Shaping a minibinder against a MarR-type protein

The starting design was a helical minibinder of 72 residues, modelled against an HTH MarR-type domain-containing protein from Actinomycetes. Every structure and binding effect described here came from computation, not from measurement.

Target sequence: MPNERAADLTATTSVPAVLRAARKLTAGLEAELQREQLGIDHWLAVEALAAAAGLTMAELQAQTATAGPTLTRVVDKLISLSLAYREVDAVDRRKVRVYLSPRGDDLRARLSPALAEVEDRWLAAEGSALRKSLTRRGSRSIG

Starting binder sequence: MSVRERLRERLRENSARVDELTDEQRVRFYDLHGQFALAMDAYEPELAALDDDEFDRFYLGAQNLMIAEVKQ

Structure prediction before any mutation:
Amino acid sequence: MPNERAADLTATTSVPAVLRAARKLTAGLEAELQREQLGIDHWLAVEALAAAAGLTMAELQAQTATAGPTLTRVVDKLISLSLAYREVDAVDRRKVRVYLSPRGDDLRARLSPALAEVEDRWLAAEGSALRKSLTRRGSRSIG
Amino acid sequence: MSVRERLRERLRENSARVDELTDEQRVRFYDLHGQFALAMDAYEPELAALDDDEFDRFYLGAQNLMIAEVKQ
Repeated sequence: MPNERAADLTATTSVPAVLRAARKLTAGLEAELQREQLGIDHWLAVEALAAAAGLTMAELQAQTATAGPTLTRVVDKLISLSLAYREVDAVDRRKVRVYLSPRGDDLRARLSPALAEVEDRWLAAEGSALRKSLTRRGSRSIG
Repeated sequence: MSVRERLRERLRENSARVDELTDEQRVRFYDLHGQFALAMDAYEPELAALDDDEFDRFYLGAQNLMIAEVKQ
């Protein structure tokens, strides 16, 4: 109970705590992803593509919350590494779908254990404090 | 399973030779494979009628041609 508010005496929202926790997670994940020439945005796309049988750019944008121009660069990078590929949609030929390639599947399988370990260490270090911040949200009316 | 899904399944099952291509050739192979899949829509009834052994032979023949094309 003491010191919960040491840095938060100004009546914080959960936003700073969430952002700090996210930065730490992101740094840990990026350290692993760099070995494969990838960043977080690429990995989010890989995960979305693995969960579906092909996605349009609009669907991928919705699932990854990645801005359109950034997502275009992300997909082009994945294709240039042969981790993904495009097909014209069988039903609506105006649409193009992106699929994870066999190499993309293999990369995901190789990286998943290391990324899961990063997440586990992060949860151990930050999870209790983050959960407390989210459930309380500073419930103060400072802002 | 649609013919498109059967093509993607065979792509996944037969990735070893594609993995041996250079990076540039592999990118070209996947692009060509997508064009091939689109072209095969015109032959959906014929391809849907193939059993798995016939479809495998059809696919491997097409894969061989696409690999040869990207190596030129």

The binder lay across two strands of the target and the neighboring loops and helices. From its first helix, R4 and R8 paired with target E87, L11 rested on Y85, and R12 paired with D105. From the second, S15 touched target P102 and D19 paired with R103. The third helix ran from target S80 and S82, past Y85, to V88 and R93. Each step below was compared with the current lead, the best design up to that point.

The first step was Y30R, in the binder's third helix, where the tyrosine had packed against target S82, Y85, S101 and P102. Modeling suggested that the binder lost much of its affinity. No reliable pose emerged, so the new contacts were unknown. A flexible, charged chain was probably a poor substitute for a flat ring on this uncharged patch.

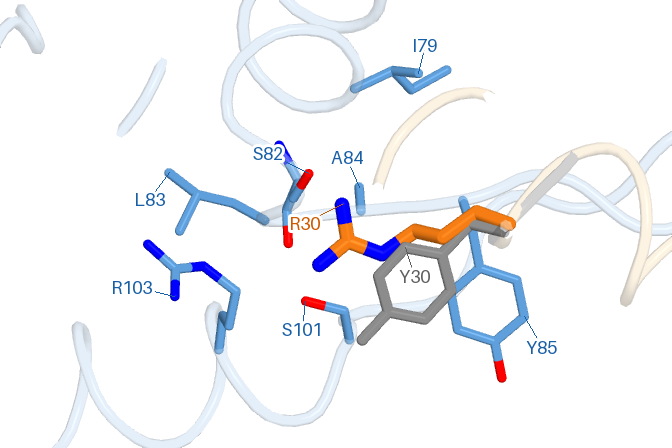
Y30R laid onto the earlier pose near target S82, Y85 and S101, with the old side chain gray, the new one orange and target residues blue. Throughout, dashed lines are the polar contacts of just the one model drawn; the description keeps to bonds found in a majority of the models.

Next, D41F replaced the third-helix aspartate that formed a salt bridge with target R93. In terms of predicted binding, this made the binder far inferior to the current lead. The complex could not be modelled with confidence. The mutation removed a charge pair and put a large hydrophobic ring beside a polar loop, and either could have mattered.

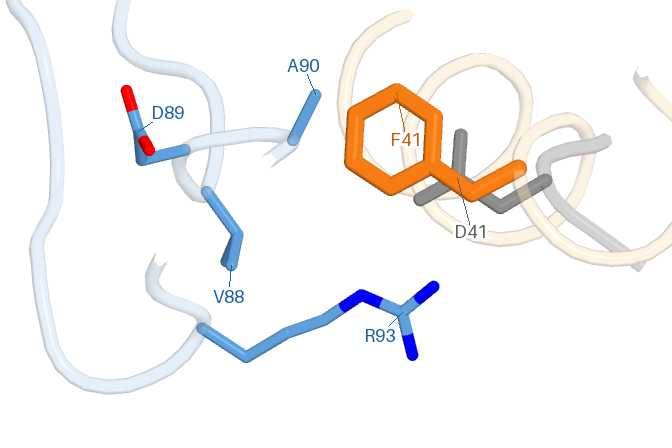
D41F laid onto the earlier pose, with target V88, D89, A90 and R93.

Y30K returned to the binder tyrosine lying against target S82, Y85, S101 and P102. In the calculations, it appeared to compromise binding severely, and the binder found no dependable placement. Like arginine, lysine offered a charge where the broad face of a ring seemed to be needed.

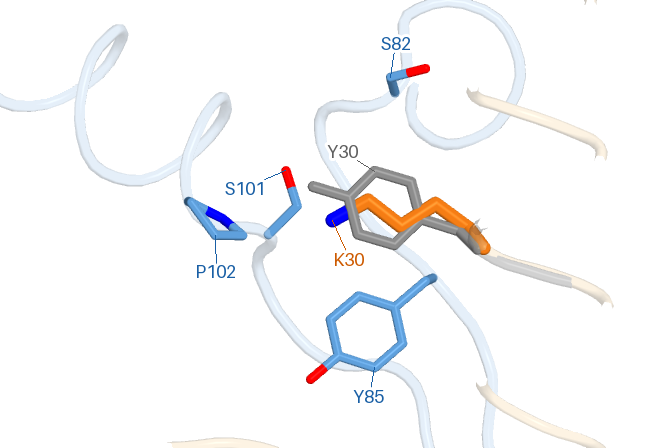
Y30K laid onto the earlier pose, with target S82, Y85, S101 and P102.

R26F changed a third-helix arginine that packed on target S82 and R103, close to the latter's positive charge. Computed binding came out much weaker than for the current lead, with no trustworthy pose. Removing a like charge was evidently not enough; the arginine's flexibility and polar tip may have suited this spot better than a rigid ring.

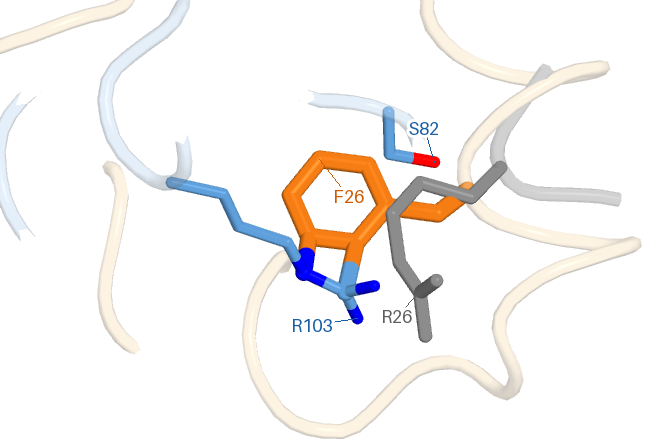
R26F with target S82 and R103.

H33F altered a third-helix histidine that had no persistent contact with the target. When it was introduced, the predicted complex was tighter. The phenylalanine packed on target Y85, already a partner of binder L11 and Y30, and the more hydrophobic ring probably extended that cluster. This variant became the current lead.

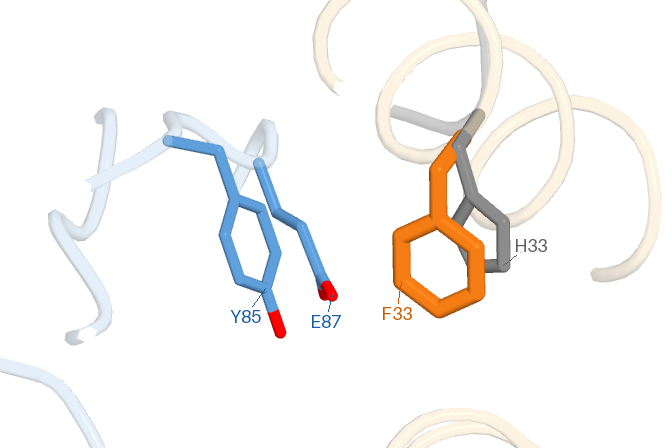
H33F with target Y85 and E87.

R4Q came next, in the first helix. The arginine had formed a salt bridge with target E87, hydrogen-bonded to the V88 backbone and packed on A90. The models indicated that the mutant might well bind far less avidly. Glutamine only grazed E87, and binder R12 also lost a hydrogen bond to the backbone of target L100. The shorter, neutral side chain apparently could not hold this end of the helix in place.

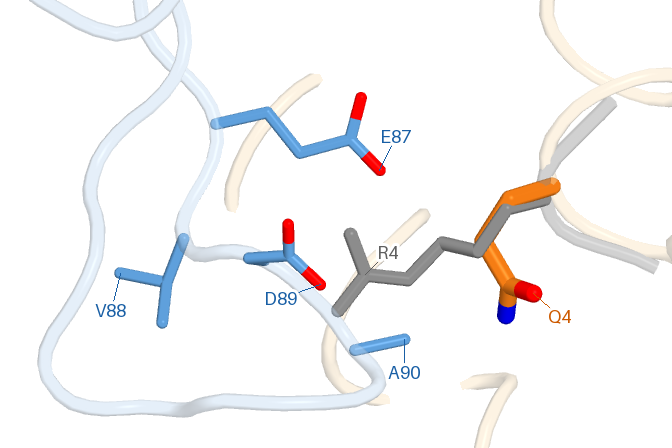
R4Q with target E87, V88, D89 and A90.

R8F, one turn along, replaced an arginine that packed on target E87 and Y99, making a salt bridge to the first and a hydrogen bond to the second. Modeling suggested a steep loss of affinity and gave no credible pose. Phenylalanine could supply neither polar interaction, which was the likely problem.

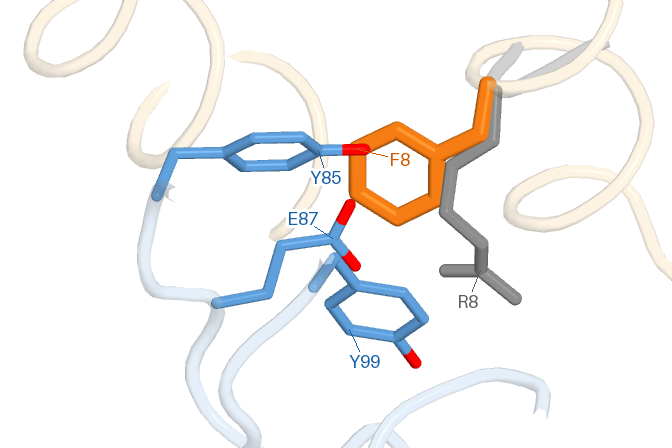
R8F laid onto the earlier pose, with target Y85, E87 and Y99.

Y30T put a small polar residue in place of the binder ring that covered target S82, Y85, S101 and P102. For binding, this presumably left the design far behind the current lead, since no convincing complex was predicted. Threonine is neutral, so added charge could not be the whole story at this position. Loss of the ring was what all three replacements shared.

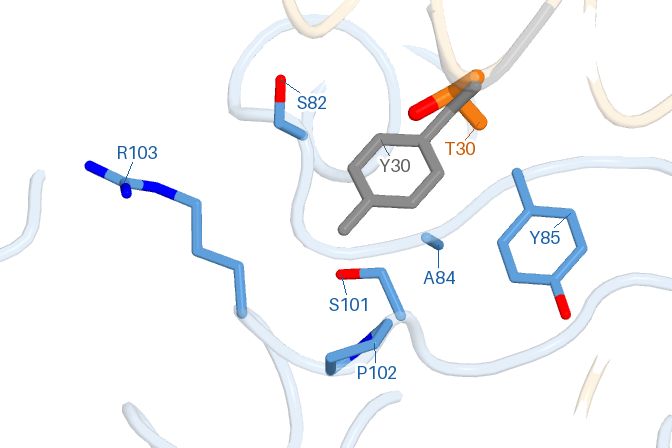
Y30T laid onto the earlier pose, with target S82, Y85, S101 and P102.

R4F revisited the binder arginine that engaged target E87, V88 and A90. By prediction, it appeared to damage binding badly, and the pose was left uncertain. Neither a polar amide nor a bulky ring had stood in for arginine, which pointed to a need for its charge and long-reaching hydrogen bonds.

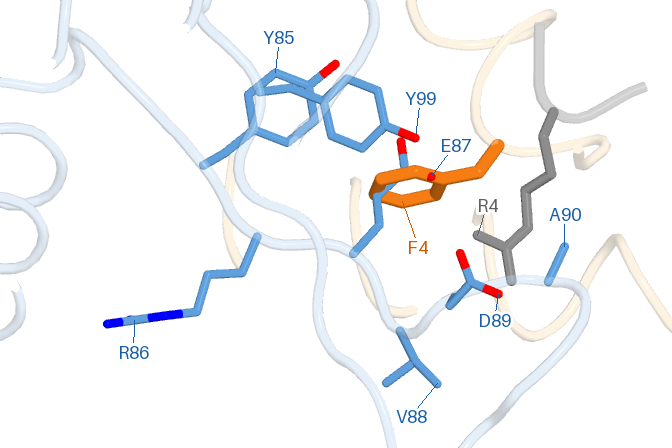
R4F laid onto the earlier pose, with target E87, V88, D89 and A90.

The following step combined R8M and L11F in the first helix. R8 had bonded to target E87 and Y99, while L11 packed on Y85 and P102. With both mutations, modelled binding came out far weaker than for the current lead, and no pose was reliable. Losing the polar contacts of R8 would fit the R8F result, but the effect of L11F could not be separated out.

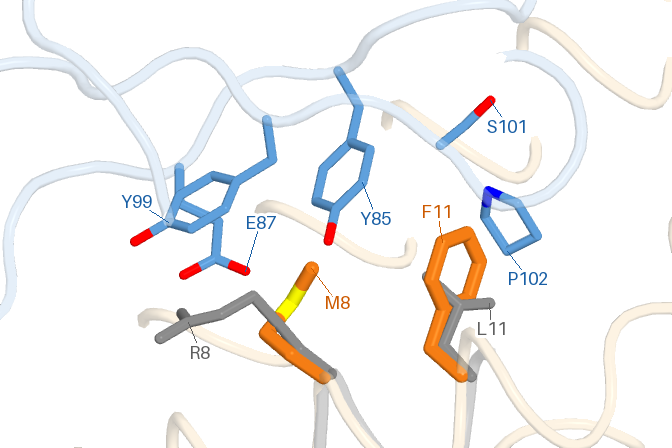
R8M and L11F laid onto the earlier pose, with target Y85, E87, Y99 and P102.

R12H changed a first-helix arginine that, in the current lead, paired with target D105 and hydrogen-bonded to the L100 backbone. The predicted complex was essentially no different in strength. Histidine packed on S101 and P102 and made a hydrogen bond to D105, plausibly compensating for what was lost. The lead kept R12.

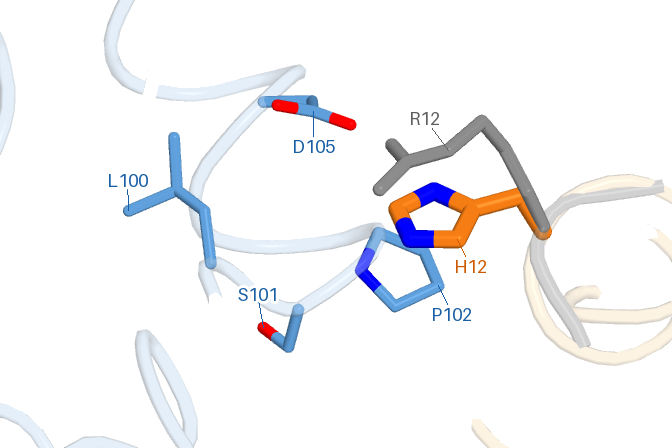
R12H with target L100, S101, P102 and D105.

L38A shortened a third-helix leucine that packed on target V88 and R93. The computed result was that the binder might well bind more avidly. Alanine made only faint contact with those residues, and binder R4 now lay near the like charge of target R93. These contacts did not explain the gain, although alanine's preference for helices may have contributed. L38A joined H33F in the current lead.

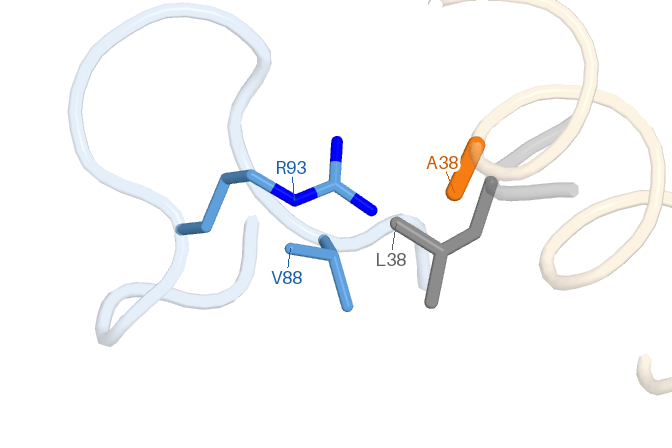
L38A with target V88 and R93.

L11E placed an acid at the first-helix position where leucine rested on target Y85 and P102. Modeling suggested that affinity fell sharply, and the binder could not be placed with confidence. Burying a carboxylate against two rings, with no positive partner, would probably be costly.

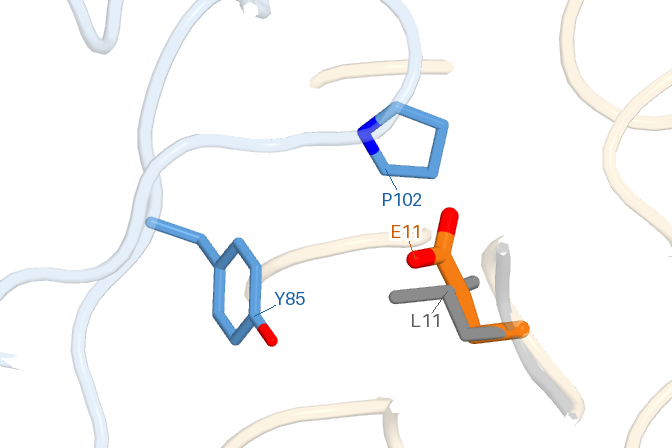
L11E laid onto the earlier pose, with target Y85 and P102.

A38Y enlarged the binder alanine that only brushed target V88 and R93. In predicted binding, the variant was on par with the current lead, which kept A38. Tyrosine packed on V88 and D89, while binder R4 no longer sat close to R93 and D41 lost its salt bridge to it. These changes may have cancelled out. The result argued against a simple size rule at position 38, and suggested that D41F had suffered from more than a missing salt bridge.

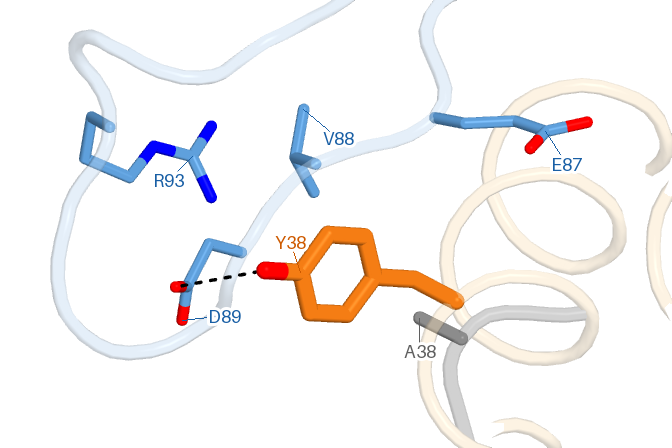
A38Y with target E87, V88, D89 and R93.

L11A trimmed the binder leucine that packed on target Y85 and P102. In the models, it appeared to compromise binding. Alanine scarcely reached P102, and two contacts with target S82 disappeared: a backbone hydrogen bond involving binder V27 and the packing of Y30. The leucine's hydrophobic bulk probably helped seat the neighboring helix as well. Removing that bulk cost less than substituting a charge had.

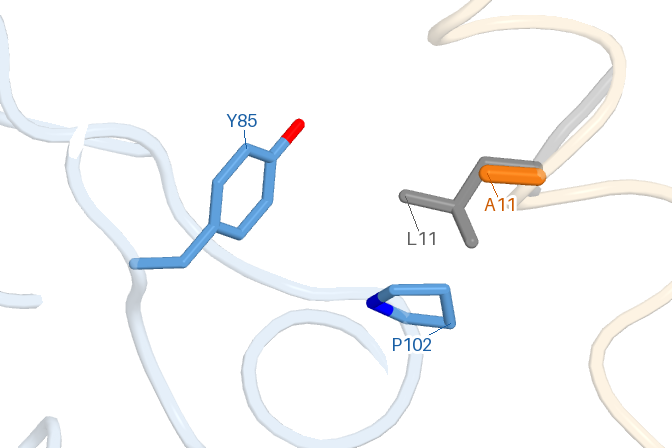
L11A with target Y85 and P102.

Another step paired D23M, in the third helix, with E69R, in the fourth. D23 had only grazed target S82, and E69 had no lasting target contact. Predicted binding came out stronger than for the current lead. M23 packed on target L81, while R69 stayed off the interface. Binder R26 gained a hydrogen bond to target S82, and V27 exchanged its backbone hydrogen bond to S82 for packing. The new hydrophobic contact was a plausible cause, but neither mutation was tried alone, and E69R could have acted through the binder's fold or overall charge. Both were kept.

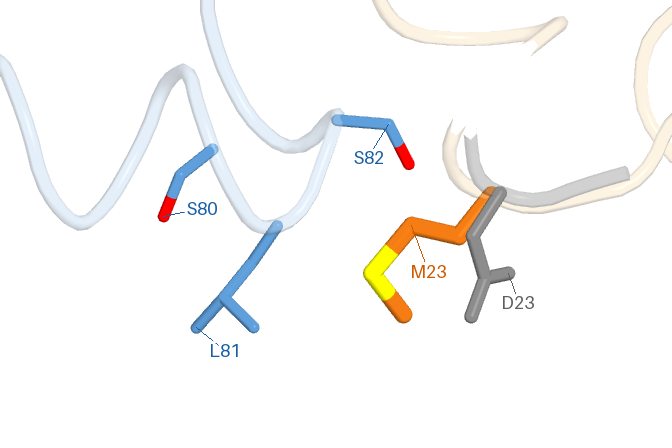
D23M with target S80, L81 and S82.

That variant was the best design overall, carrying D23M, H33F, L38A and E69R. It had a confidently modelled interface and was predicted to bind far better than the starting design.

Final binder sequence: MSVRERLRERLRENSARVDELTMEQRVRFYDLFGQFAAAMDAYEPELAALDDDEFDRFYLGAQNLMIARVKQ

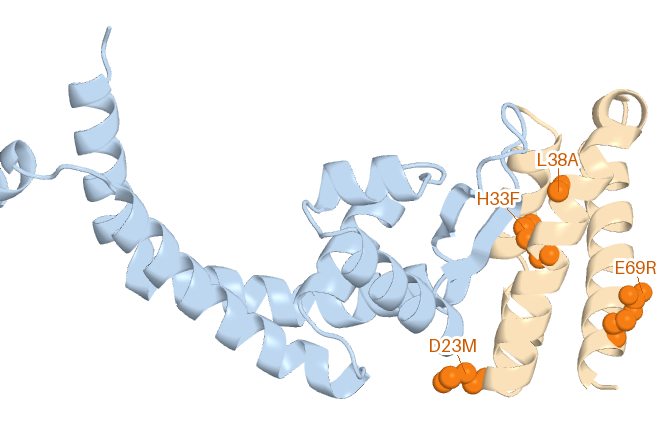
The final complex, with the target pale blue, the binder pale orange and the side chains that differ from the start as orange spheres.

For this target, the predictions favored a hydrophobic cluster around Y85 and P102, supplied by binder L11, Y30 and F33, with polar contacts around it. Position 11 suited a medium-sized hydrophobic side chain, and positions 30 and 33 suited aromatic rings. Arginines at binder positions 4 and 8 were favored opposite target E87, as were R26 beside target S82 and D41 near target R93. Position 12 accepted arginine or histidine, both able to bond to target D105, and position 38 did better with alanine than leucine while also accommodating tyrosine. Methionine at 23, against target L81, was favored only in company with E69R. The changes to avoid were charged or small residues at 11 and 30, neutral replacements for R4 and R8, and phenylalanine at 26 or 41.